# Minibinder variants against the ribonuclease P protein component

The target was the ribonuclease P protein component from Gammaproteobacteria.

Target sequence: MTEFDFSRQRRLLNAGDYRRVFDQADFKVSDQHLLILARPSLQGHSRLGLVIAKKGIKLAVHRNRVKRVIRDSFRTLCTQDNEFSPPLDLVILSRKGLGELDNAALHRLITKQWARLRKKTTQSS

Starting binder sequence: QDEELARMDFEESVDRLLAASEEEREEFYERVRRNRRAARAFGAALLYRIFILSGGDAEEAIDRYIEVFDSGSLAGMRELMRILERLEQ

Predicted structure:
Amino acid sequence: MTEFDFSRQRRLLNAGDYRRVFDQADFKVSDQHLLILARPSLQGHSRLGLVIAKKGIKLAVHRNRVKRVIRDSFRTLCTQDNEFSPPLDLVILSRKGLGELDNAALHRLITKQWARLRKKTTQSS
Amino acid sequence: QDEELARMDFEESVDRLLAASEEEREEFYERVRRNRRAARAFGAALLYRIFILSGGDAEEAIDRYIEVFDSGSLAGMRELMRILERLEQ
């Protein structure tokens, strides 16, 4: 399996995928810098969709940094047997100030959201 | 179960509503709020479009989306549509 195939397998691919998360979102975590919606995945593994706002993060290099940090955190979560149980389809929407966080702060923020989300799924099951 | 609402393409519905009268919009809101999943999907389609068009300056939209998500709020749907309409112009 090539790196391209793995990356595609771990992404929400189209409007229908995103709509399904919004329509059937069982879990919501909200922070001042981002919103996460999640539902159980039909794919047997977790997938991630990102909606990173241009106006809130004007420079492309900053938007790409945010996407990279979040995707790397998600990939690490999924490859270290820390995957959500059940697996989830996730949509993350950026909020004001997300792009102003440095890498360490951003990593701490997203790691906290993974923990909050996991707690919600455990309480639900 | 309302199978028509469950299979509705809400992205296409948003496009149609942007061209619709206020009376047509209100009828649509009342219809979709009868099904919690439909209301959530419609709210999500509005929020996504607002996020893309605004470049992420959608703070007021997130709170309205949460209202639609939690309760099918008509006021939430109206405000999301108003925000989107402003951005489309």
């Amino acid at each position: 399996m090539t790196e391209f195939d793995f990356s595609r397998q771990r992404r929400l691919l189209n409007a229908g995928d995103y709509r399904r998360v919004f329509d059937q979102a069982d879990f919501k975590v909200s922070d001042q810098h981002l919103l996460i919606l999640a539902r159980p995945s039909l794919q047997g593994h977790s997938r991630l969709g990102l909606v990173i706002a241009k106006k809130g993060i004007k420079l492309a290099v900053h938007r790409n940094r945010v996407k990279r940090v979040i995707r790397d955190s998600f990939r690490t979560l999924c490859t270290q047997d820390n995957e959500f149980s059940p697996p989830l389809d996730l949509v993350i929407l950026s909020r004001k100030g997300l792009g102003e966080l440095d890498n360490a702060a951003l990593h701490r923020l997203i790691t906290k959201q993974w923990a909050r989300l996991r707690k919600k799924t455990t309480q639900s099951s | 179960q309302d199978e028509e609402l469950a299979r509705m393409d809400f992205e296409e519905s948003v496009d149609r509503l942007l061209a619709a009268s206020e009376e047509e919009r209100e009828e649509f809101y009342e219809r979709v709020r009868r099904n919690r999943r439909a209301a959530r999907a419609f709210g999500a389609a509005l929020l996504y479009r607002i996020f893309i068009l605004s470049g992420g300056d959608a703070e007021e939209a997130i709170d309205r989306y949460i209202e639609v998500f939690d309760s099918g709020s008509l006021a939430g749907m109206r405000e999301l549509m108003r925000i989107l309409e402003r951005l489309e112009q």

All structures and binding outcomes described here were computed rather than measured.

## Trial 1: A44G

Adding A44G to the binder was predicted to make binding much tighter. In binder helix 4, A44 had rested against target F22, whereas glycine only grazed target F22 and D23. Removing the methyl group may have let the helix settle more comfortably against the target helix bearing these residues. This variant became the baseline.

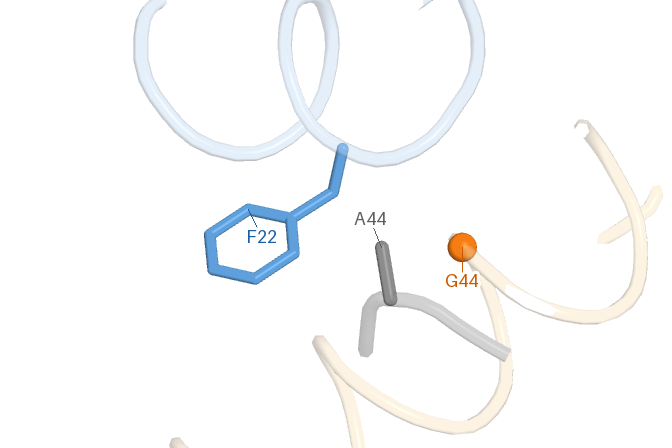
A44G beside target F22, with the old side chain in gray, the new in orange and the target in blue. These views use one predicted model apiece and draw its polar contacts as dashes; a bond that most other predictions lack is treated as absent in the text.

## Trial 2: Y48F

The prediction for Y48F was a probable loss in affinity. Binder Y48, in helix 4, lay against target Y18, R19 and F22 and hydrogen-bonded to the backbone of target A15. Phenylalanine kept the ring contacts but lacked the hydroxyl needed for that bond, a plausible source of the loss in this setting. The baseline was retained.

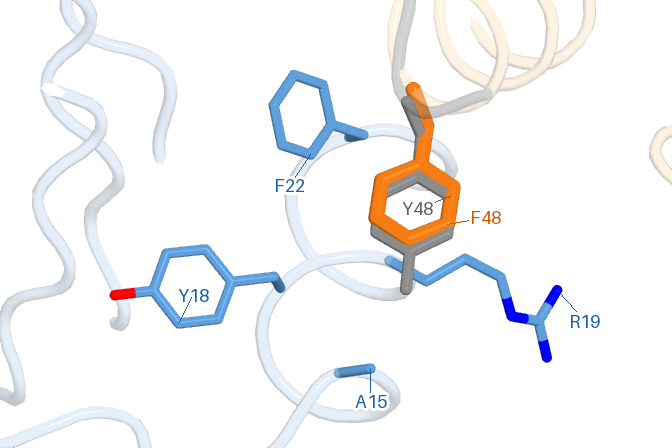
Y48F with target A15, Y18, R19 and F22.

## Trial 3: L47F

With L47F installed, the design was modelled as a roughly equivalent binder. Leucine in helix 4 contacted target F22, and phenylalanine also reached target L35 and L93. Binder F69 gained a contact with target F27 as well. The wider hydrophobic coverage brought no evident benefit, and L47 was kept.

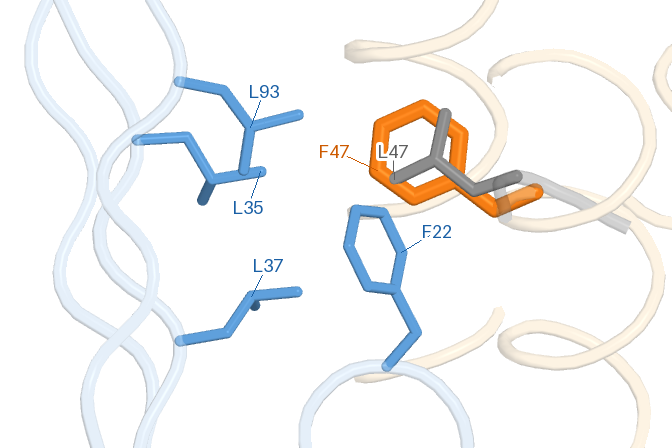
L47F with target F22, L35, L37 and L93.

## Trial 4: F69W

Modelling of F69W indicated improved binding to the target. In the baseline, F69 of binder helix 5 met only target K28, while tryptophan extended along target A25, D26, F27 and K28, where a loop ran into a strand. The broader indole ring probably covered this stretch better, outweighing a lost contact between binder I66 and target K28. F69W was carried forward.

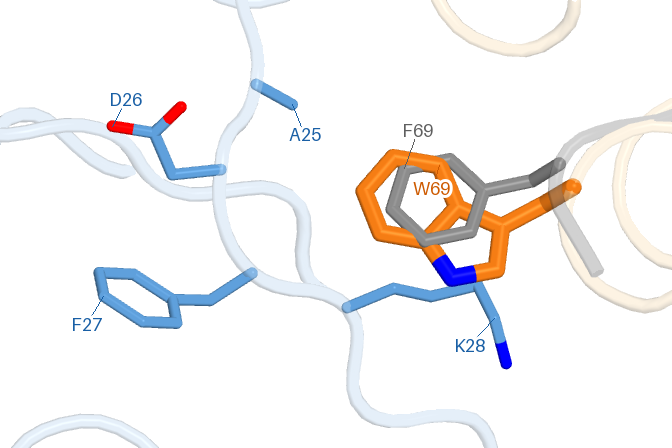
F69W with target A25, D26, F27 and K28.

## Trial 5: I66A/W69H

I66A/W69H was expected to lower affinity sharply. In helix 5, I66 had contacted target S30 and L35, whereas alanine met target K28. Histidine kept the K28 contact and hydrogen-bonded to the target A25 backbone, but no longer covered target D26 and F27.

Elsewhere, binder D57 and E59 gained salt bridges to target K55 and R95, respectively, while binder A45 lost its backbone hydrogen bond to target D23 and binder F51 left target F22. Reduced nonpolar coverage was a likely cause, although neither replacement was isolated. Both were discarded.

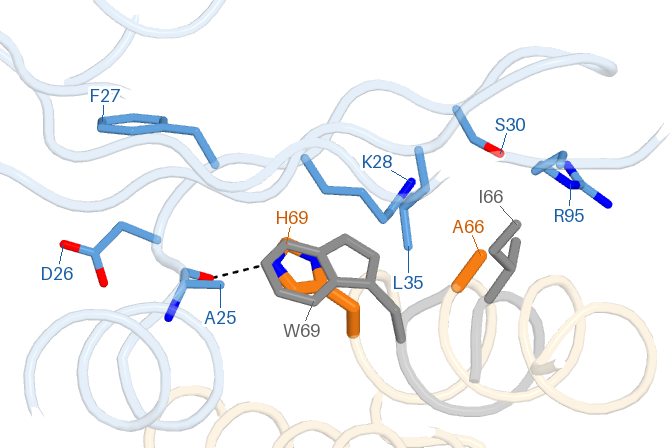
I66A/W69H with target A25 to K28, S30, L35 and R95.

## Trial 6: G44S/I62V

As for G44S/I62V, predicted binding ended up far worse. Serine added a hydrogen bond to the target F22 backbone, and valine in helix 5 preserved the contacts of I62 with target L35, L93 and R95. Binder E59 gained hydrogen bonds to the backbone of target G56 and K96, but binder A45, Y48 and D57 lost interactions with target D23, Y18 and K54, respectively. A side chain at position 44 may have unseated helix 4, although the pairing left the cause open. The baseline stood.

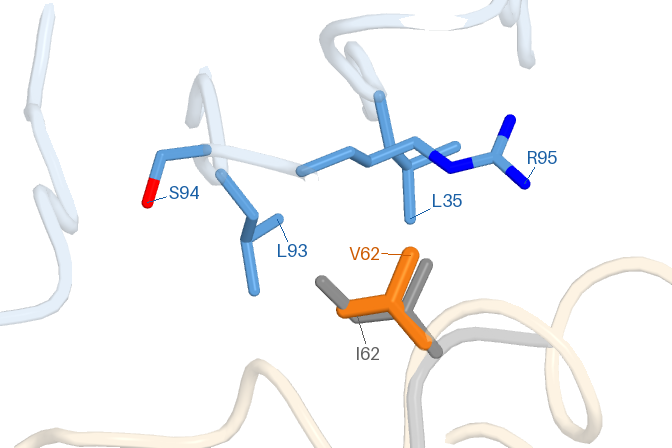
I62V with target L35, L93, S94 and R95.

## Trial 7: R37K

Adding R37K made essentially no difference to computed binding. The helix 4 arginine only brushed target D26 in this comparison, and lysine found no persistent partner. The positive charge was conserved and apparently little was at stake in that contact. R37 remained.

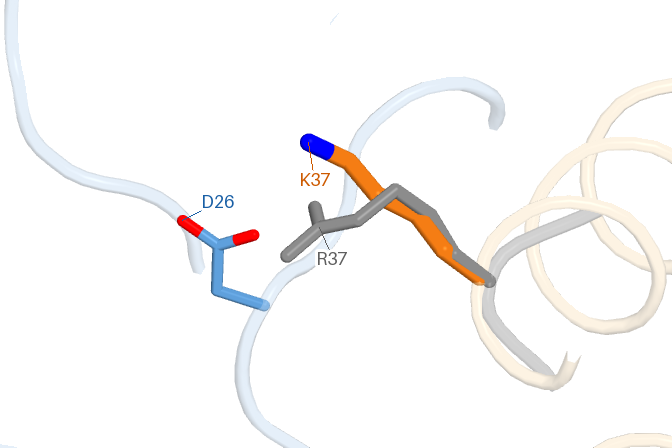
R37K near target D26.

## Trial 8: A41R/F51V

The prediction for A41R/F51V was a probable gain in affinity. Both positions lay in helix 4. Residue 41 made only glancing contact with target D23 as either alanine or arginine, and binder residue 51 met target F22 and V51 as either phenylalanine or valine. Binder E59 gained contact with target R95, while binder A45 lost its backbone hydrogen bond to target D23. The smaller valine may have fitted more easily, but the contacts did not clearly explain the gain. Both replacements entered the baseline.

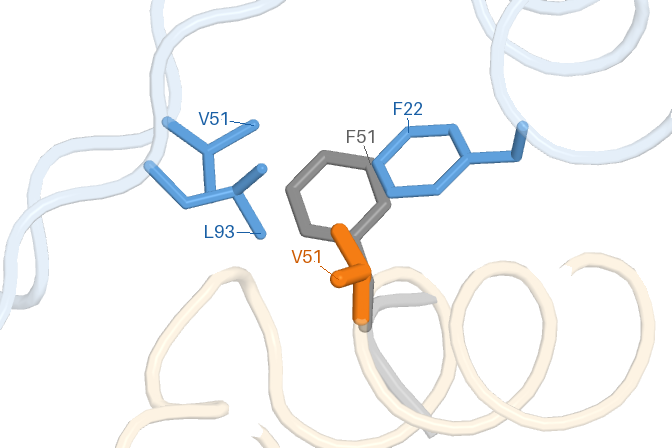
Binder F51V with target F22, V51 and L93.

## Trial 9: Y48F/E59D

With Y48F/E59D installed, the design was predicted to be a comparable binder. F48 retained the ring contacts with target Y18, R19 and F22. In helix 5, the shorter aspartate stayed against target R95 and exchanged target A53 for K96. Y48 in this baseline lacked the hydrogen bond to target A15 seen in trial 2, which may explain why removing the hydroxyl was now tolerated. Neither replacement was kept.

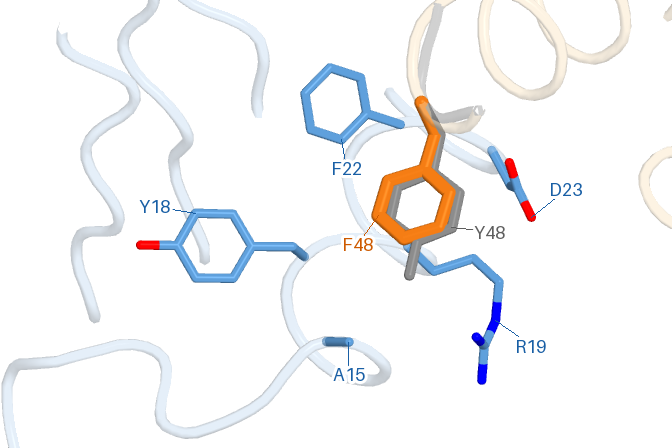
Y48F with target A15, Y18, R19, F22 and D23.

## Trial 10: R41A/I62V

Modelling of R41A/I62V indicated essentially unaltered binding. Alanine, like arginine, merely skimmed target D23, and valine maintained the contacts with target L35, L93 and R95. Binder R37 lost a salt bridge to target D26, while binder D57 and I66 gained contacts with target K54 and R95, respectively. Unless the two replacements offset each other, this suggested that F51V had mattered more in trial 8, and G44S in trial 6. The baseline was unchanged.

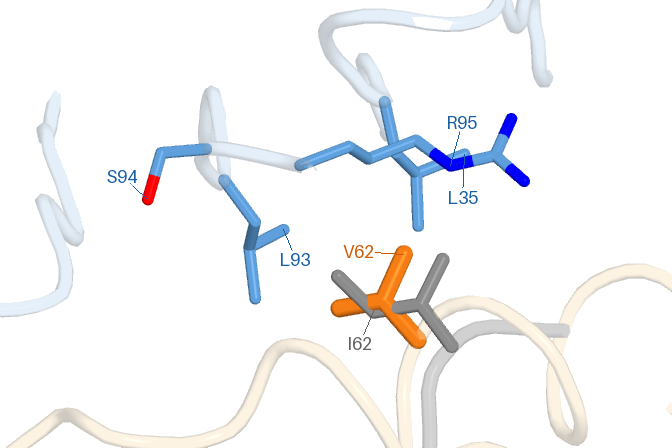
I62V beside target L35, L93, S94 and R95.

## Trial 11: D70I

D70I was expected to leave affinity largely intact. D70 in helix 5 formed a salt bridge with target K28, whereas isoleucine made no lasting contact with the target. Binder D57 gained a contact with target A53. The bridge appeared dispensable, as is common where water competes for charged groups. D70 was retained.

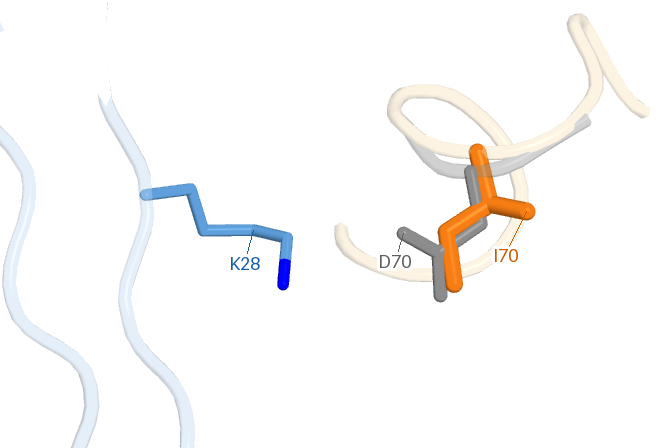
D70I near target K28.

## Trial 12: I62L

As for I62L, the design was predicted to bind about as well as before. Leucine remained against target L93 and R95 but lost target L35. This strand surface and its adjoining loop seemed to accept aliphatic side chains with different branching. The baseline kept I62.

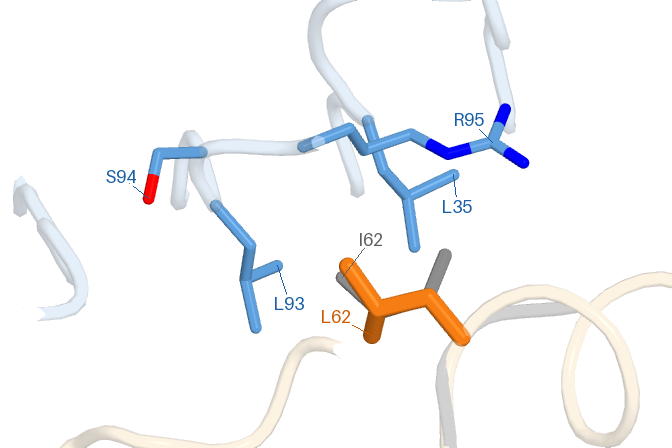
I62L with target L35, L93, S94 and R95.

## Trial 13: E11R/E59Q

Adding E11R/E59Q left computed binding much the same. E11, in binder helix 2, formed a salt bridge with target R19 but also sat near the negatively charged target D23. Arginine instead lay against R19, bringing positive charges together. Glutamine preserved the contacts of E59 with target A53 and R95, suggesting that these did not require a negative charge. Neither replacement was adopted.

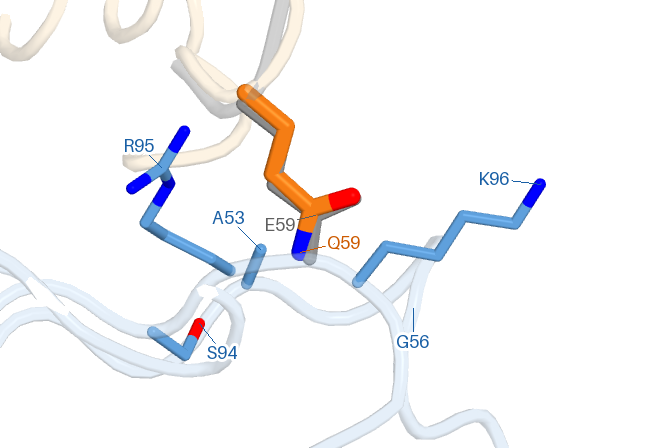
E59Q with target A53, G56, S94, R95 and K96.

## Trial 14: Y65F

For Y65F, the prediction was probably no real difference in affinity. Either ring in helix 5 rested on the target strand residues L35 and L37. These nonpolar side chains offered no hydrogen bond, so the ring presumably mattered more than the hydroxyl. Y65 stayed in the baseline.

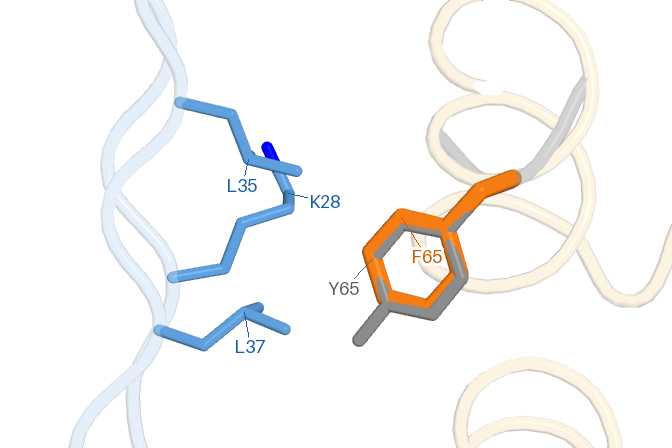
Y65F with target K28, L35 and L37.

## Trial 15: D57K/I62K

With D57K/I62K installed, the design was modelled as an inferior binder. D57, in a binder loop, had hydrogen-bonded to the backbone of target K54 and K55, whereas lysine simply leaned on K55. K62 kept target L35 and L93, lost R95 and hydrogen-bonded to the S94 backbone. Binder E59 traded its contact with target A53 for a bond to the target K96 backbone. Extra positive charge probably suited these lysine- and arginine-rich target loops poorly, but the two effects were not separated. Both replacements were discarded.

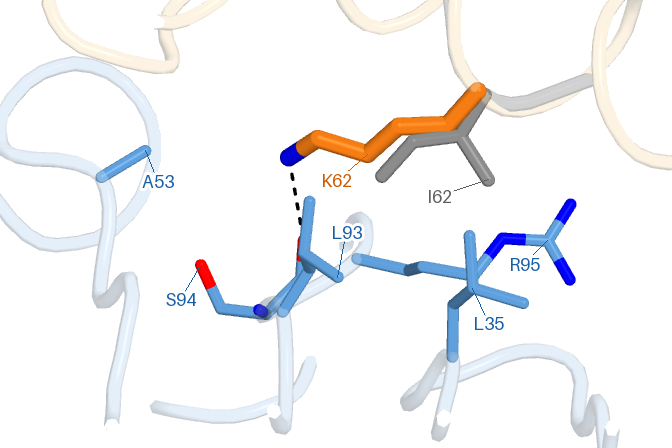
I62K with target L35, A53, L93, S94 and R95.

## Trial 16: E11R

Modelling of E11R alone indicated little change in binding. As in trial 13, the salt bridge with target R19 gave way to contact between like-charged arginines, while the unfavorable approach to target D23 disappeared. These effects may have balanced, or each may have been small. E11 was retained.

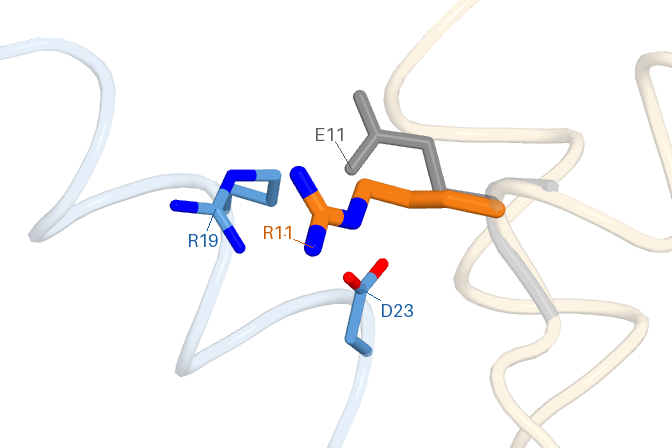
E11R with target R19 and D23.

## Trial 17: G44K/Y48F

G44K/Y48F was expected to lower affinity greatly. Where glycine had made minimal contact, lysine pressed against target F22 and D23 and hydrogen-bonded to the backbone of target D23 and A25. F48 kept target Y18, R19 and F22. Binder R37 and W69 both lost their interactions with target D26, although binder D57 gained target A53 and K54. Since Y48F had been tolerated in trial 9, crowding at position 44 was the likelier cause. The baseline stood.

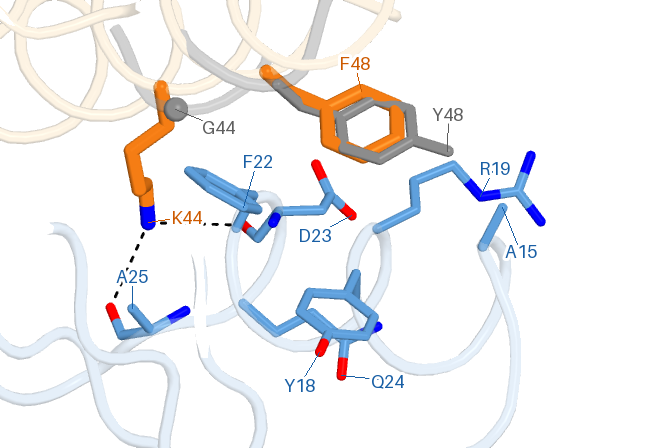
G44K/Y48F with target A15, Y18, R19 and F22 to A25.

## Trial 18: L47F/Y65R

As for L47F/Y65R, computed binding ended up far worse. F47 added target L93 to the existing F22 contact. R65 kept target L37 and hydrogen-bonded to the target F22 backbone, but lost target L35. Binder Y48, V51 and I62 also parted from target Y18, V51 and L93, respectively. L47F alone had been neutral on an earlier baseline, so placing a charge against the target leucines was the more probable problem. Neither replacement was kept.

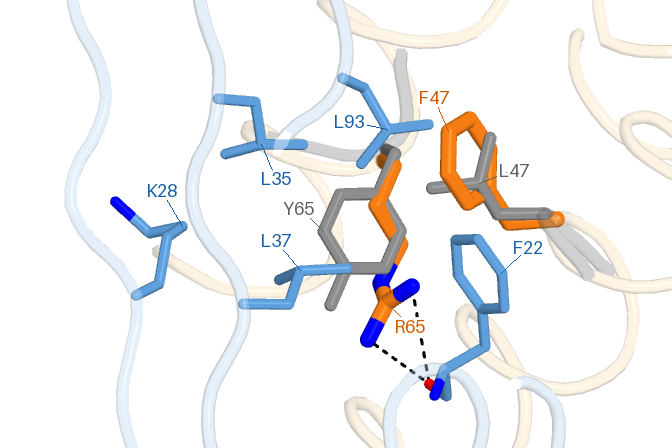
L47F/Y65R with target F22, K28, L35, L37 and L93.

## Trial 19: G44S/L47F

Adding G44S/L47F was predicted to make binding weaker. Serine again hydrogen-bonded to the target F22 backbone, and phenylalanine reached beyond F22 to target L35 and L93. Binder R37 lost its salt bridge to target D26, and binder I62 lost target L93. The result was consistent with limited room at position 44, although a contribution from F47 could not be excluded. The baseline was retained.

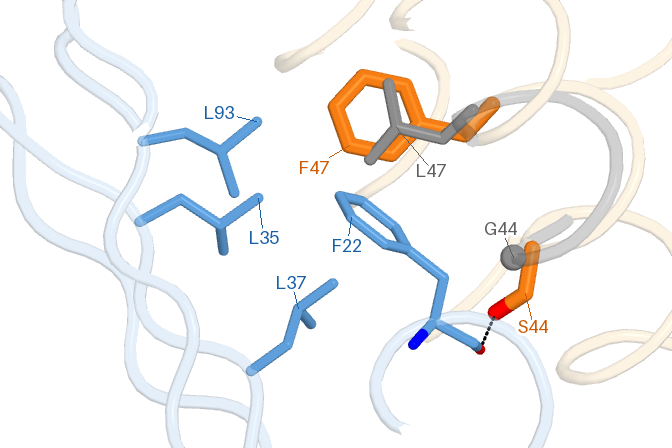
G44S/L47F with target F22, L35, L37 and L93.

## Final design and target preferences

The best design carried A41R/G44/V51/W69 as the outcome of A41R/A44G/F51V/F69W and was predicted to bind far better than the starting sequence, with a confidently modelled interface.

Final binder sequence: QDEELARMDFEESVDRLLAASEEEREEFYERVRRNRRAARRFGGALLYRIVILSGGDAEEAIDRYIEVWDSGSLAGMRELMRILERLEQ

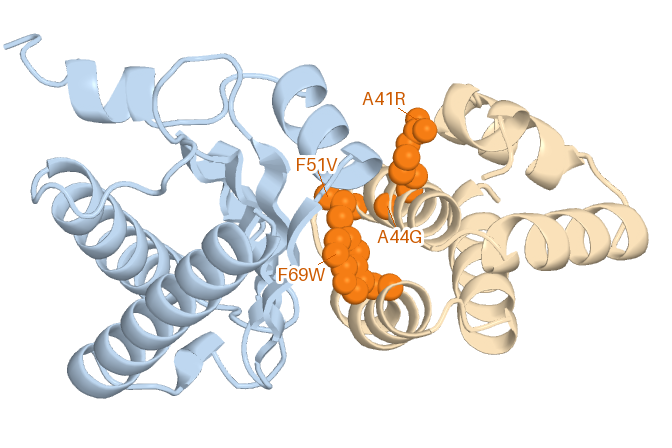
The final complex, with the target in pale blue, the binder in pale orange and the side chains that differ from the start as orange spheres.

The predictions favored a largely nonpolar binder face over target F22, L35, L37 and L93. In binder helix 4, they favored glycine at position 44, hydrophobic residues at 47 and 51, with valine sufficient at 51, and an aromatic ring at 48, where tyrosine was the safer choice. In helix 5, they favored an aliphatic residue at 62, tyrosine or phenylalanine at 65, and tryptophan at 69 to cover target A25 to K28. Aspartate at binder position 57 suited the backbone of the basic target loop, while binder positions 11, 37, 41, 59 and 70 tolerated the replacements tried.

The predictions disfavored every side chain tested at binder position 44, smaller residues at 66 and 69 together, and the variants with positive charge at 57 and 62 or at 65. New hydrogen bonds did not rescue those designs, suggesting that close fit and nonpolar coverage mattered more to this target than added polar contacts.